Designing a minibinder against a MerR-type helix-turn-helix domain

The difficulty with this site is that it is greasy and charged at once. Leucines offer a binder something to bury against, but arginines, glutamates, glutamines and histidines surround them, so a side chain that suits one spot may be wrong a single turn further along. The target is an HTH merR-type domain-containing protein from the Terrabacteria group; domains of this family typically bind DNA. Both the structures and the outcomes described here were computed, not measured.

The target sequence: MLKIRDFARLAEVSMTTLRYYDEIGLLKPIQVDPETGYRFYSMDQLPSLHRILAFKELGLGLTQIVEILNDGIAPEAVHEMLRLRQAQLQQQIQAEQE
The starting binder, an 81-residue minibinder: SEKEIIKKFIIILLEFLIDILENGEKLSIEELSKLHDKIQKFQEEVLPKIKSKSDQISLIRAFRFLFDLIAELKEKKEKAQ

Modelled complex:
């Protein structure tokens, strides 16, 4: 079990980012101390966090990332979101060239 | 501009990701290794062209994600043997 500061350091993100992800339900700590409210994370959560960060770097919004990680989203819907992002980027490149 | 180049690289990274998600379960361990090598070659071409450190870090994270997906698929196939 890792305190939020240690997990943030290991994952190379800010504690503020982790608190925000907890607030919006994107990545929850594995335990919150009932007396202090202190957040604890597991090393096992690193793959999930890395996936979130990768989607963010590919330009998906946090709402889309929540949808992709939500149980029950169809794989076809994920593929369509990614194809739409590709089309958006291509359109932006074309607009910049004019 | 560097931002336009980064967008072109992200388009290619998205194509790799879609390919892995659509076809990765069907690929052999050897085919997955060839895909890994193809992505690694692309990374080696791309990262030196990016001057911004923050943009380099962003791209490294995206590449790491693709490599992790391929590694997971290879491990799953090795255990099924």

Two of the binder's helices did the work. Helix 1 ran along the target's helical stretch from His79 to Glu96, with Leu14 and Ile10 also reaching the target's Leu58. Helix 3 covered a second patch, where binder Arg61 met the target's Glu12 and Glu57, and binder Phe65 sat on the target's Arg51, Ala54 and Phe55. Lys7 on helix 1 formed a salt bridge with the target's Glu96.

The first candidate carried one mutation, I60R, on helix 3. Ile60 had no steady contact with the target. The modelled interface was essentially unchanged, and the starting design was kept. Arg60 found no steady partner either, so the swap probably had little to act on.

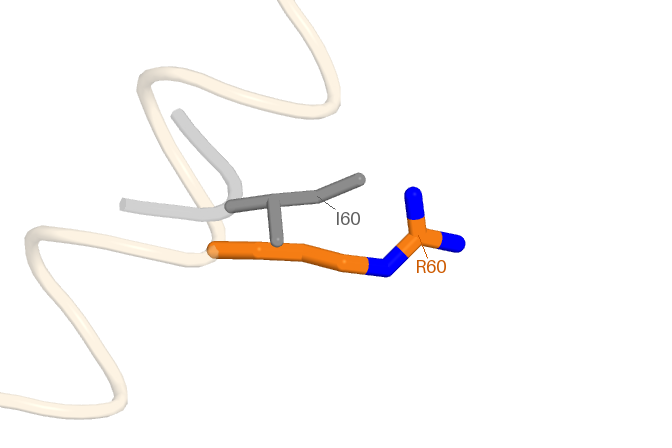
I60R, with the old side chain in gray and the new one in orange; no target residue, which would be blue, is close enough to be drawn. These views use one predicted model apiece and draw its polar contacts as dashes; a bond that most other predictions lack is treated as absent in the text.

The next candidate combined I18L/L21E/S58A. On helix 1, Ile18 packed against the target's Leu82 and Arg83, and Leu21 against His79. On helix 3, Ser58 hydrogen-bonded to the target's Glu57 and rested on it. This candidate was predicted to bind more tightly, and it became the best design so far. Leu18 now reached His79 as well as Leu82 and Arg83, Glu21 only grazed His79, and Ala58 kept its packing on Glu57 without the hydrogen bond. The wider contact of Leu18 may have helped, but the three mutations came together and the gain can't be assigned to any one of them.

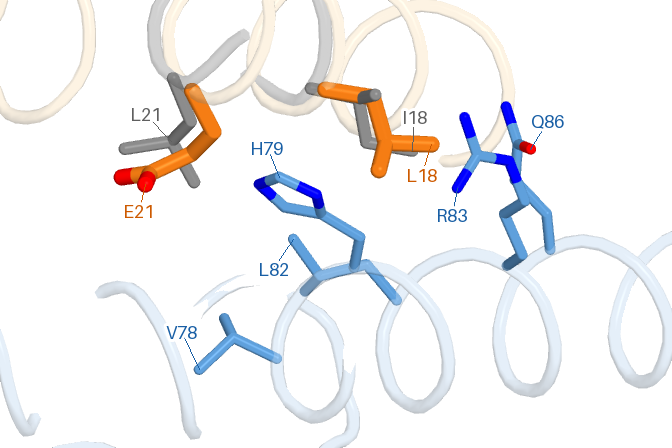
I18L and L21E, with the target's Val78, His79, Leu82, Arg83 and Gln86.

Then came K8S/L14R, both on helix 1. Lys8 packed against the target's Ile93, while Leu14 nestled among Leu58, Arg85 and Gln86. The modelled interface deteriorated, and the candidate was set aside. The binder settled into a different pose, in which Ser8 had no steady contact and Arg14 lay against Leu82 and Arg83 with a hydrogen bond to Gln86. A positive charge beside the target's own arginines is a plausible handicap, though the shifted pose and the second mutation blur the picture.

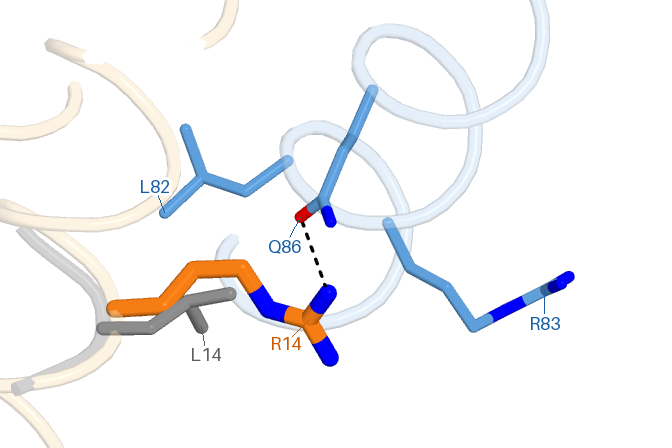
L14R, with the old binder laid onto the new pose and the target's Leu82, Arg83 and Gln86.

L14E/L18Y/F65M changed both helices. Leu14 touched Leu58, Arg85 and Gln86; Leu18 touched His79, Leu82 and Arg83; and Phe65, on helix 3, covered Arg51, Ala54 and Phe55. This candidate was predicted to bind much more weakly, so the best design so far stood. The model gave no pose that could be trusted, which leaves no new contacts to read. Putting a charged glutamate where a leucine had met Leu58 may have contributed, but the three mutations can't be separated.

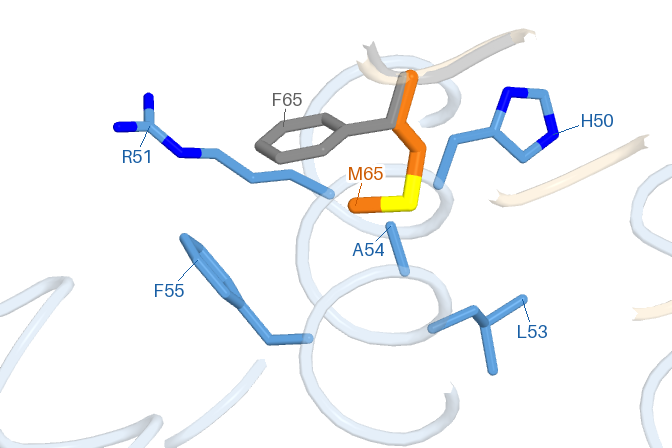
F65M, with the variant laid onto the earlier design's pose and the target's His50, Arg51, Leu53, Ala54 and Phe55.

A subtler candidate followed: L14I alone, which kept the same number of carbons but moved the branch. Leu14 still had its contacts with the target's Leu58, Arg85 and Gln86. The modelled interface improved, and Ile14 was carried forward. It held all three of those contacts and added Leu82, so the likely reason is a better-filled greasy pocket. With only one mutation, the gain belongs to this position.

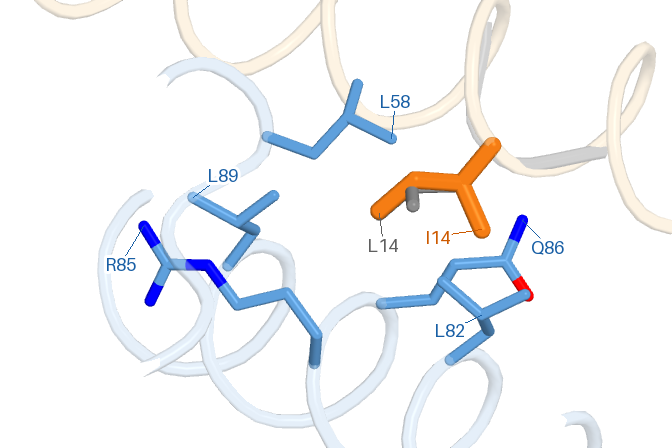
L14I, with the target's Leu58, Leu82, Arg85, Gln86 and Leu89.

I14A/L17I worked on the same face of helix 1. Ile14 now packed on Leu58, Leu82, Arg85 and Gln86, and Leu17 on Leu82. The candidate was predicted to bind far more weakly, and it was dropped. Again no dependable pose emerged. Alanine is much smaller than isoleucine and would bury less against the leucines, which may be part of the answer; what L17I contributed is unknown.

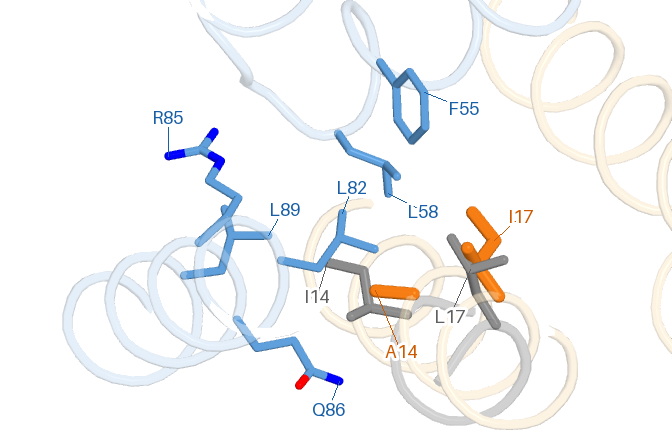
I14A and L17I, with the target's Phe55, Leu58, Leu82, Arg85, Gln86 and Leu89.

Next, L18M was tried by itself. Leu18 packed against the target's His79, Leu82 and Arg83. The modelled interface deteriorated, and leucine stayed. Met18 touched the same three residues, so its own contacts don't explain the result. The differences lay next door: binder Glu21 and Glu22 both came away from His79, and Glu22 lost its salt bridge with Arg83. Methionine's more flexible chain may have disturbed that neighborhood.

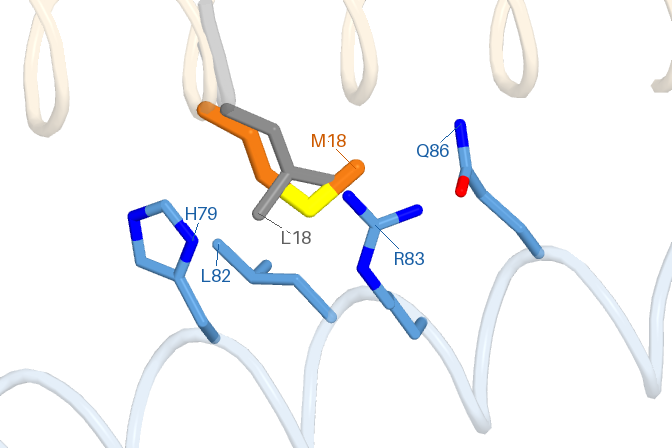
L18M, with the target's His79, Leu82, Arg83 and Gln86.

L18V tested the same position with a shorter side chain, again starting from Leu18 and its contacts with His79, Leu82 and Arg83. This candidate, too, was predicted to bind more weakly, and the best design so far was unchanged. Val18 kept only Leu82, and over on helix 3 Phe65 lost its packing on the target's Phe55. The simplest inference is that valine is too small to span what leucine spans.

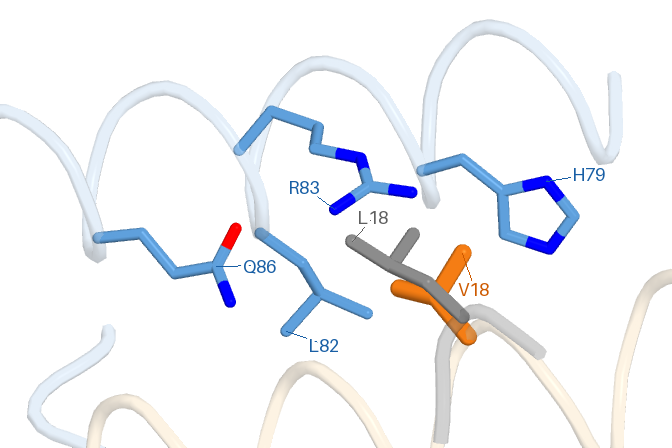
L18V, with the target's His79, Leu82, Arg83 and Gln86.

I14W/E21L/E22R changed three helix 1 positions. Ile14 sat against Leu58, Leu82, Arg85 and Gln86; Glu21 packed on His79; and Glu22 packed on His79 while holding a salt bridge with Arg83. The modelled interface deteriorated severely, and the candidate was rejected. No trustworthy pose was produced. Reversing the charge at position 22 would set arginine against the target's Arg83, a likely source of trouble, but bulky Trp14 could matter just as much.

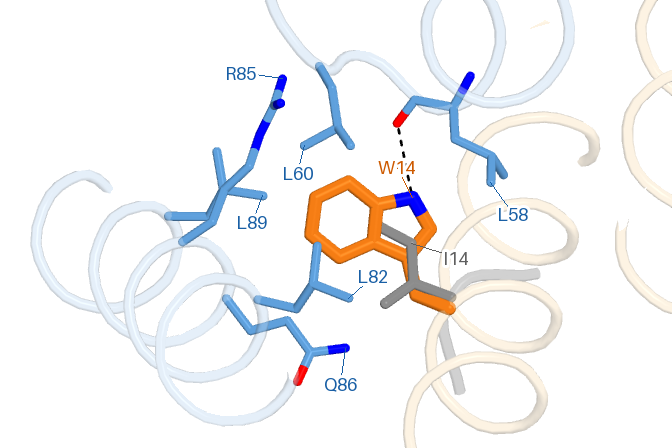
I14W, with the target's Leu58, Leu60, Leu82, Arg85, Gln86 and Leu89.

Q56K moved to helix 3, where Gln56 made no steady contact with the target. The prediction hardly moved, and glutamine was retained. Lys56 made no steady contact either, which fits a position lying outside the interface.

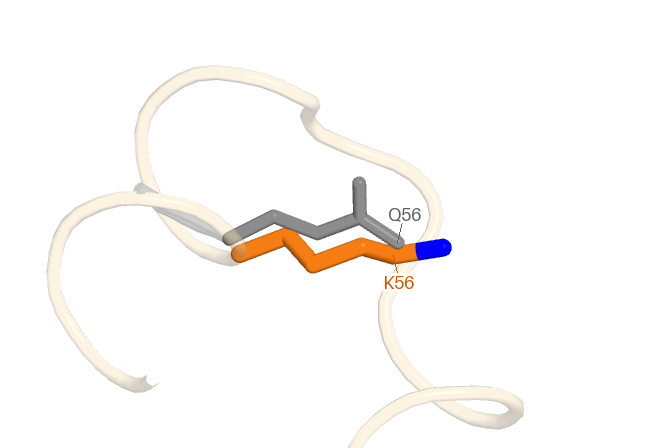
Q56K; no target residue is close enough to be drawn.

I11V/R61Y touched both helices. Ile11 hydrogen-bonded to the target's Gln86 through its own backbone and packed on Leu89 and Gln90. Arg61 hydrogen-bonded to the backbone of Glu12, packed on Leu53 and formed a salt bridge with Glu57. The candidate was predicted to bind much more weakly, and it went no further. Val11 kept every one of those contacts and added packing on Gln86. Tyr61 packed on His50 and Leu53 but lost both polar links, and binder Glu4 and Lys7 lost packing on Ile93 and Gln92. Losing the charge pairing at Glu57 is a reasonable suspect, although valine's share was not isolated.

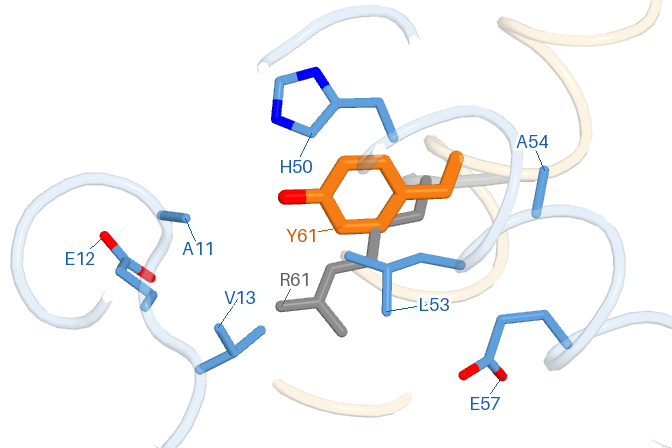
R61Y, with the target's Ala11, Glu12, Val13, His50, Leu53, Ala54 and Glu57.

I14V/E15D made two small trims on helix 1. Ile14 packed on Leu58, Leu82, Arg85 and Gln86, and Glu15 hydrogen-bonded to Gln86. The modelled interface deteriorated, and neither mutation was kept. Val14 no longer packed on Arg85, Asp15 preserved the hydrogen bond, and Glu22 lost its packing on His79. The smaller side chain at 14 probably gave up some burial, but the pair was tested only together.

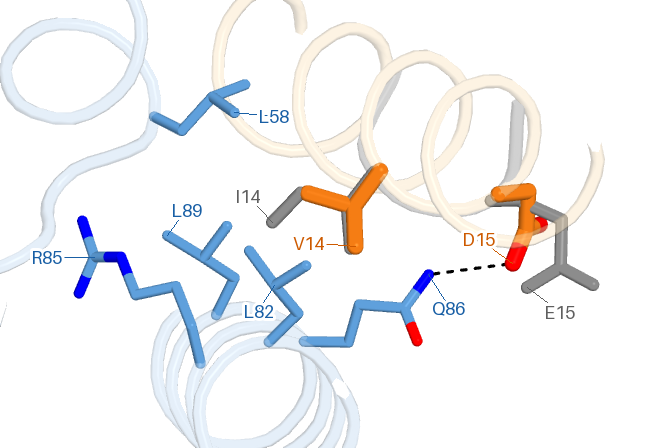
I14V and E15D, with the target's Leu58, Leu82, Arg85, Gln86 and Leu89.

A62Q, on helix 3, replaced an alanine that just grazed the target's Leu58. The candidate came out level with the best design so far and did not replace it. That is surprising on paper, because Gln62 gained a hydrogen bond to the backbone of Ala54 and packing on Ala54, Glu57 and Leu58. The contacts alone do not explain why these additions brought no predicted benefit.

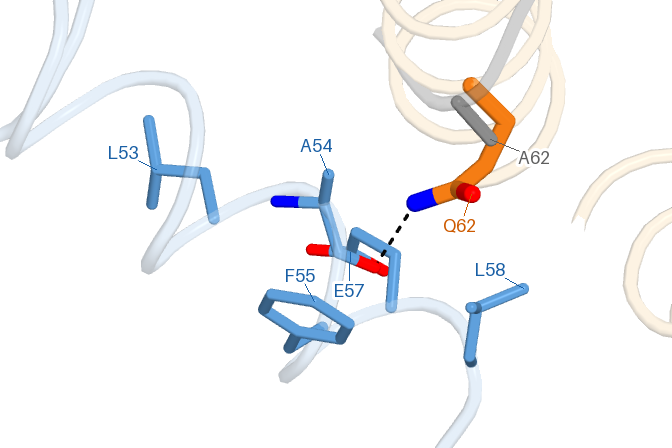
A62Q, with the target's Leu53, Ala54, Phe55, Glu57 and Leu58.

R61H returned to position 61, where Arg61 hydrogen-bonded to the backbone of Glu12, packed on Leu53 and paired with Glu57. Predicted binding was about the same, and arginine stayed for the moment. His61 hydrogen-bonded to the backbone of Ala11 instead and still packed on Leu53. The salt bridge was gone, while binder Leu59 now packed on Glu57 and Glu22 lost its contact with His79. Gains and losses may simply have balanced.

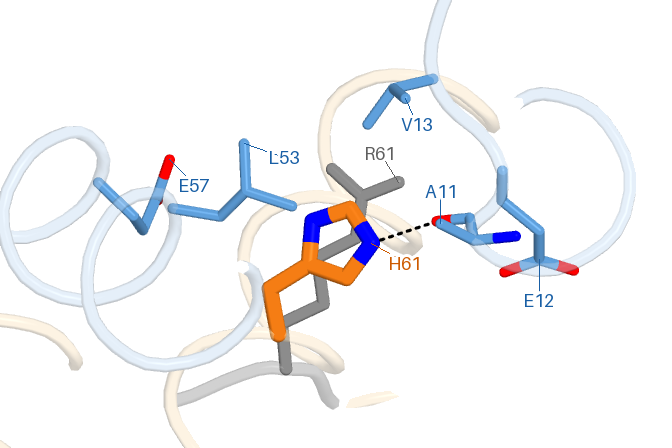
R61H, with the target's Ala11, Glu12, Val13, Leu53 and Glu57.

F65H exchanged one aromatic ring for a smaller, more polar one. Phe65 packed on the target's Arg51, Ala54 and Phe55. The modelled interface improved, and His65 joined the best design so far. It kept Arg51 and Ala54 but let go of Phe55, while binder Asp68 gained a hydrogen bond to the target's His50. A more polar ring may suit this mixed patch better, and the new bond from Asp68 may have added to the gain.

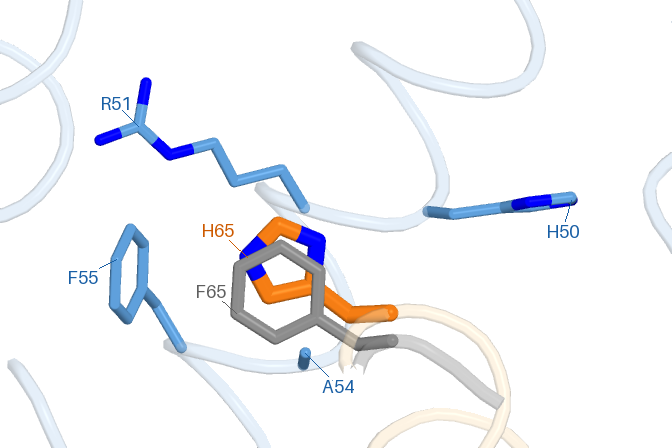
F65H, with the target's His50, Arg51, Ala54 and Phe55.

K8E/I14V went back to helix 1. Lys8 packed on Ile93, and Ile14 on Leu58, Leu82, Arg85 and Gln86. The candidate was predicted to bind far more weakly and was discarded. With no reliable pose, there were no contacts to compare. Val14 had already appeared in a weaker candidate, and its smaller size may have hurt here as well, but how much came from the charge reversal at position 8 cannot be told.

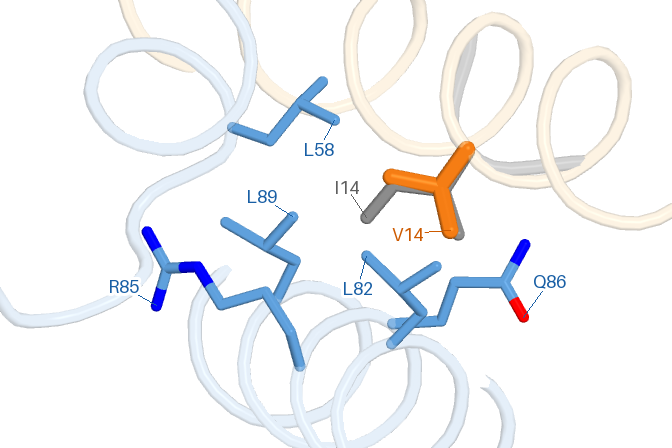
I14V, with the variant laid onto the earlier design's pose and the target's Leu58, Leu82, Arg85, Gln86 and Leu89.

E4T/R61H paired a new mutation with one seen before. Glu4, on helix 1, packed on Ile93 and hydrogen-bonded to Gln97, but sat close to the target's Glu96, a like charge. Arg61 bonded to the backbone of Glu12, packed on Leu53 and Glu57, and formed its salt bridge with Glu57. This candidate was predicted to bind more tightly and became the best design so far. Thr4 still packed on Ile93 and now hydrogen-bonded to Glu96. His61 bonded to the backbone of both Ala11 and Glu12 and kept Leu53. Nearby, Ala62 packed on Ala54, Arg64 bonded to the backbone of Ala11, and His65 reached His50. Relief of the repulsion at Glu96 is a likely contributor. R61H alone had made no difference, but that was before His65 was in place, so the credit remains shared.

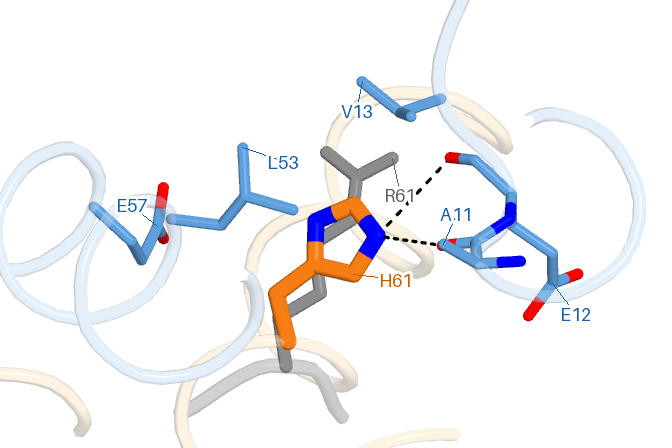
R61H, with the target's Ala11, Glu12, Val13, Leu53 and Glu57.

I10L altered a helix 1 residue that packed on Leu58 and Leu89. The outcome was a draw, and isoleucine was kept. Leu10 held both contacts and added Glu57, and Ile11 gained packing on Gln86, but Lys7 lost its hydrogen bond to Gln92. The two side chains are similar in size and greasiness, which probably explains the small effect.

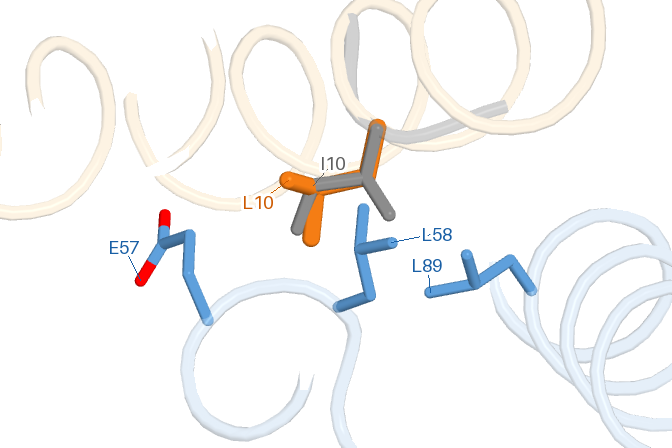
I10L, with the target's Glu57, Leu58 and Leu89.

That completed the series. The overall best was the E4T/R61H candidate, which also carried L14I, I18L, L21E, S58A and F65H. It was predicted to bind far more tightly than the starting design.

The final binder sequence: SEKTIIKKFIIILIEFLLDIEENGEKLSIEELSKLHDKIQKFQEEVLPKIKSKSDQIALIHAFRHLFDLIAELKEKKEKAQ

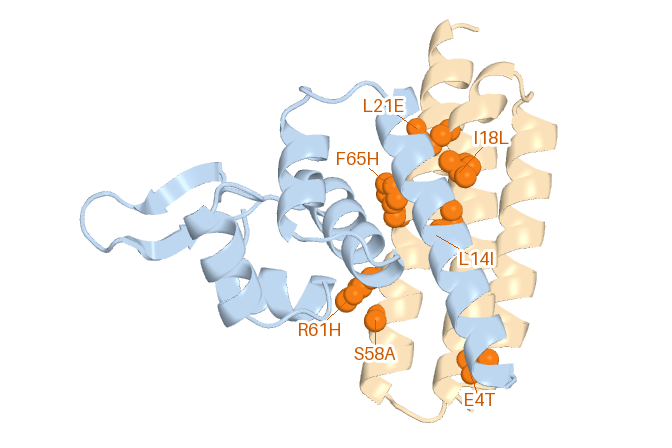
The whole final complex, with the target in pale blue, the binder in pale orange, and the side chains that differ from the start as orange spheres.

So what does this target want from a binder? Along helix 1, the predictions favor a greasy stripe. Position 14 wants isoleucine: it beat leucine directly, and every candidate with alanine, valine, tryptophan, arginine or glutamate there did worse, though always with other mutations alongside. Position 18 wants leucine; methionine and valine each fell short on their own. Position 10 accepts isoleucine or leucine. Around that stripe, charge should complement the target: in the final model Lys7 pairs with Glu96 and Glu22 with Arg83, although Lys7 was never varied and Glu22 only in company. At position 4, an uncharged threonine looks preferable to a glutamate facing Glu96, with the caveat that it arrived together with R61H.

On helix 3, the predictions favor histidine at 65, and a side chain at 61 that can hydrogen-bond to the backbone at Ala11 or Glu12. Arginine and histidine both served there, while tyrosine, tested alongside I11V, went with a large loss. Positions 56 and 60 lie outside the contacts and offered nothing in the swaps tried. What to avoid is shrinking the greasy residues at 14 and 18, placing charge at 14, or setting like charges against the target's arginines and glutamates. A longer contact list is not a goal in itself, as A62Q showed.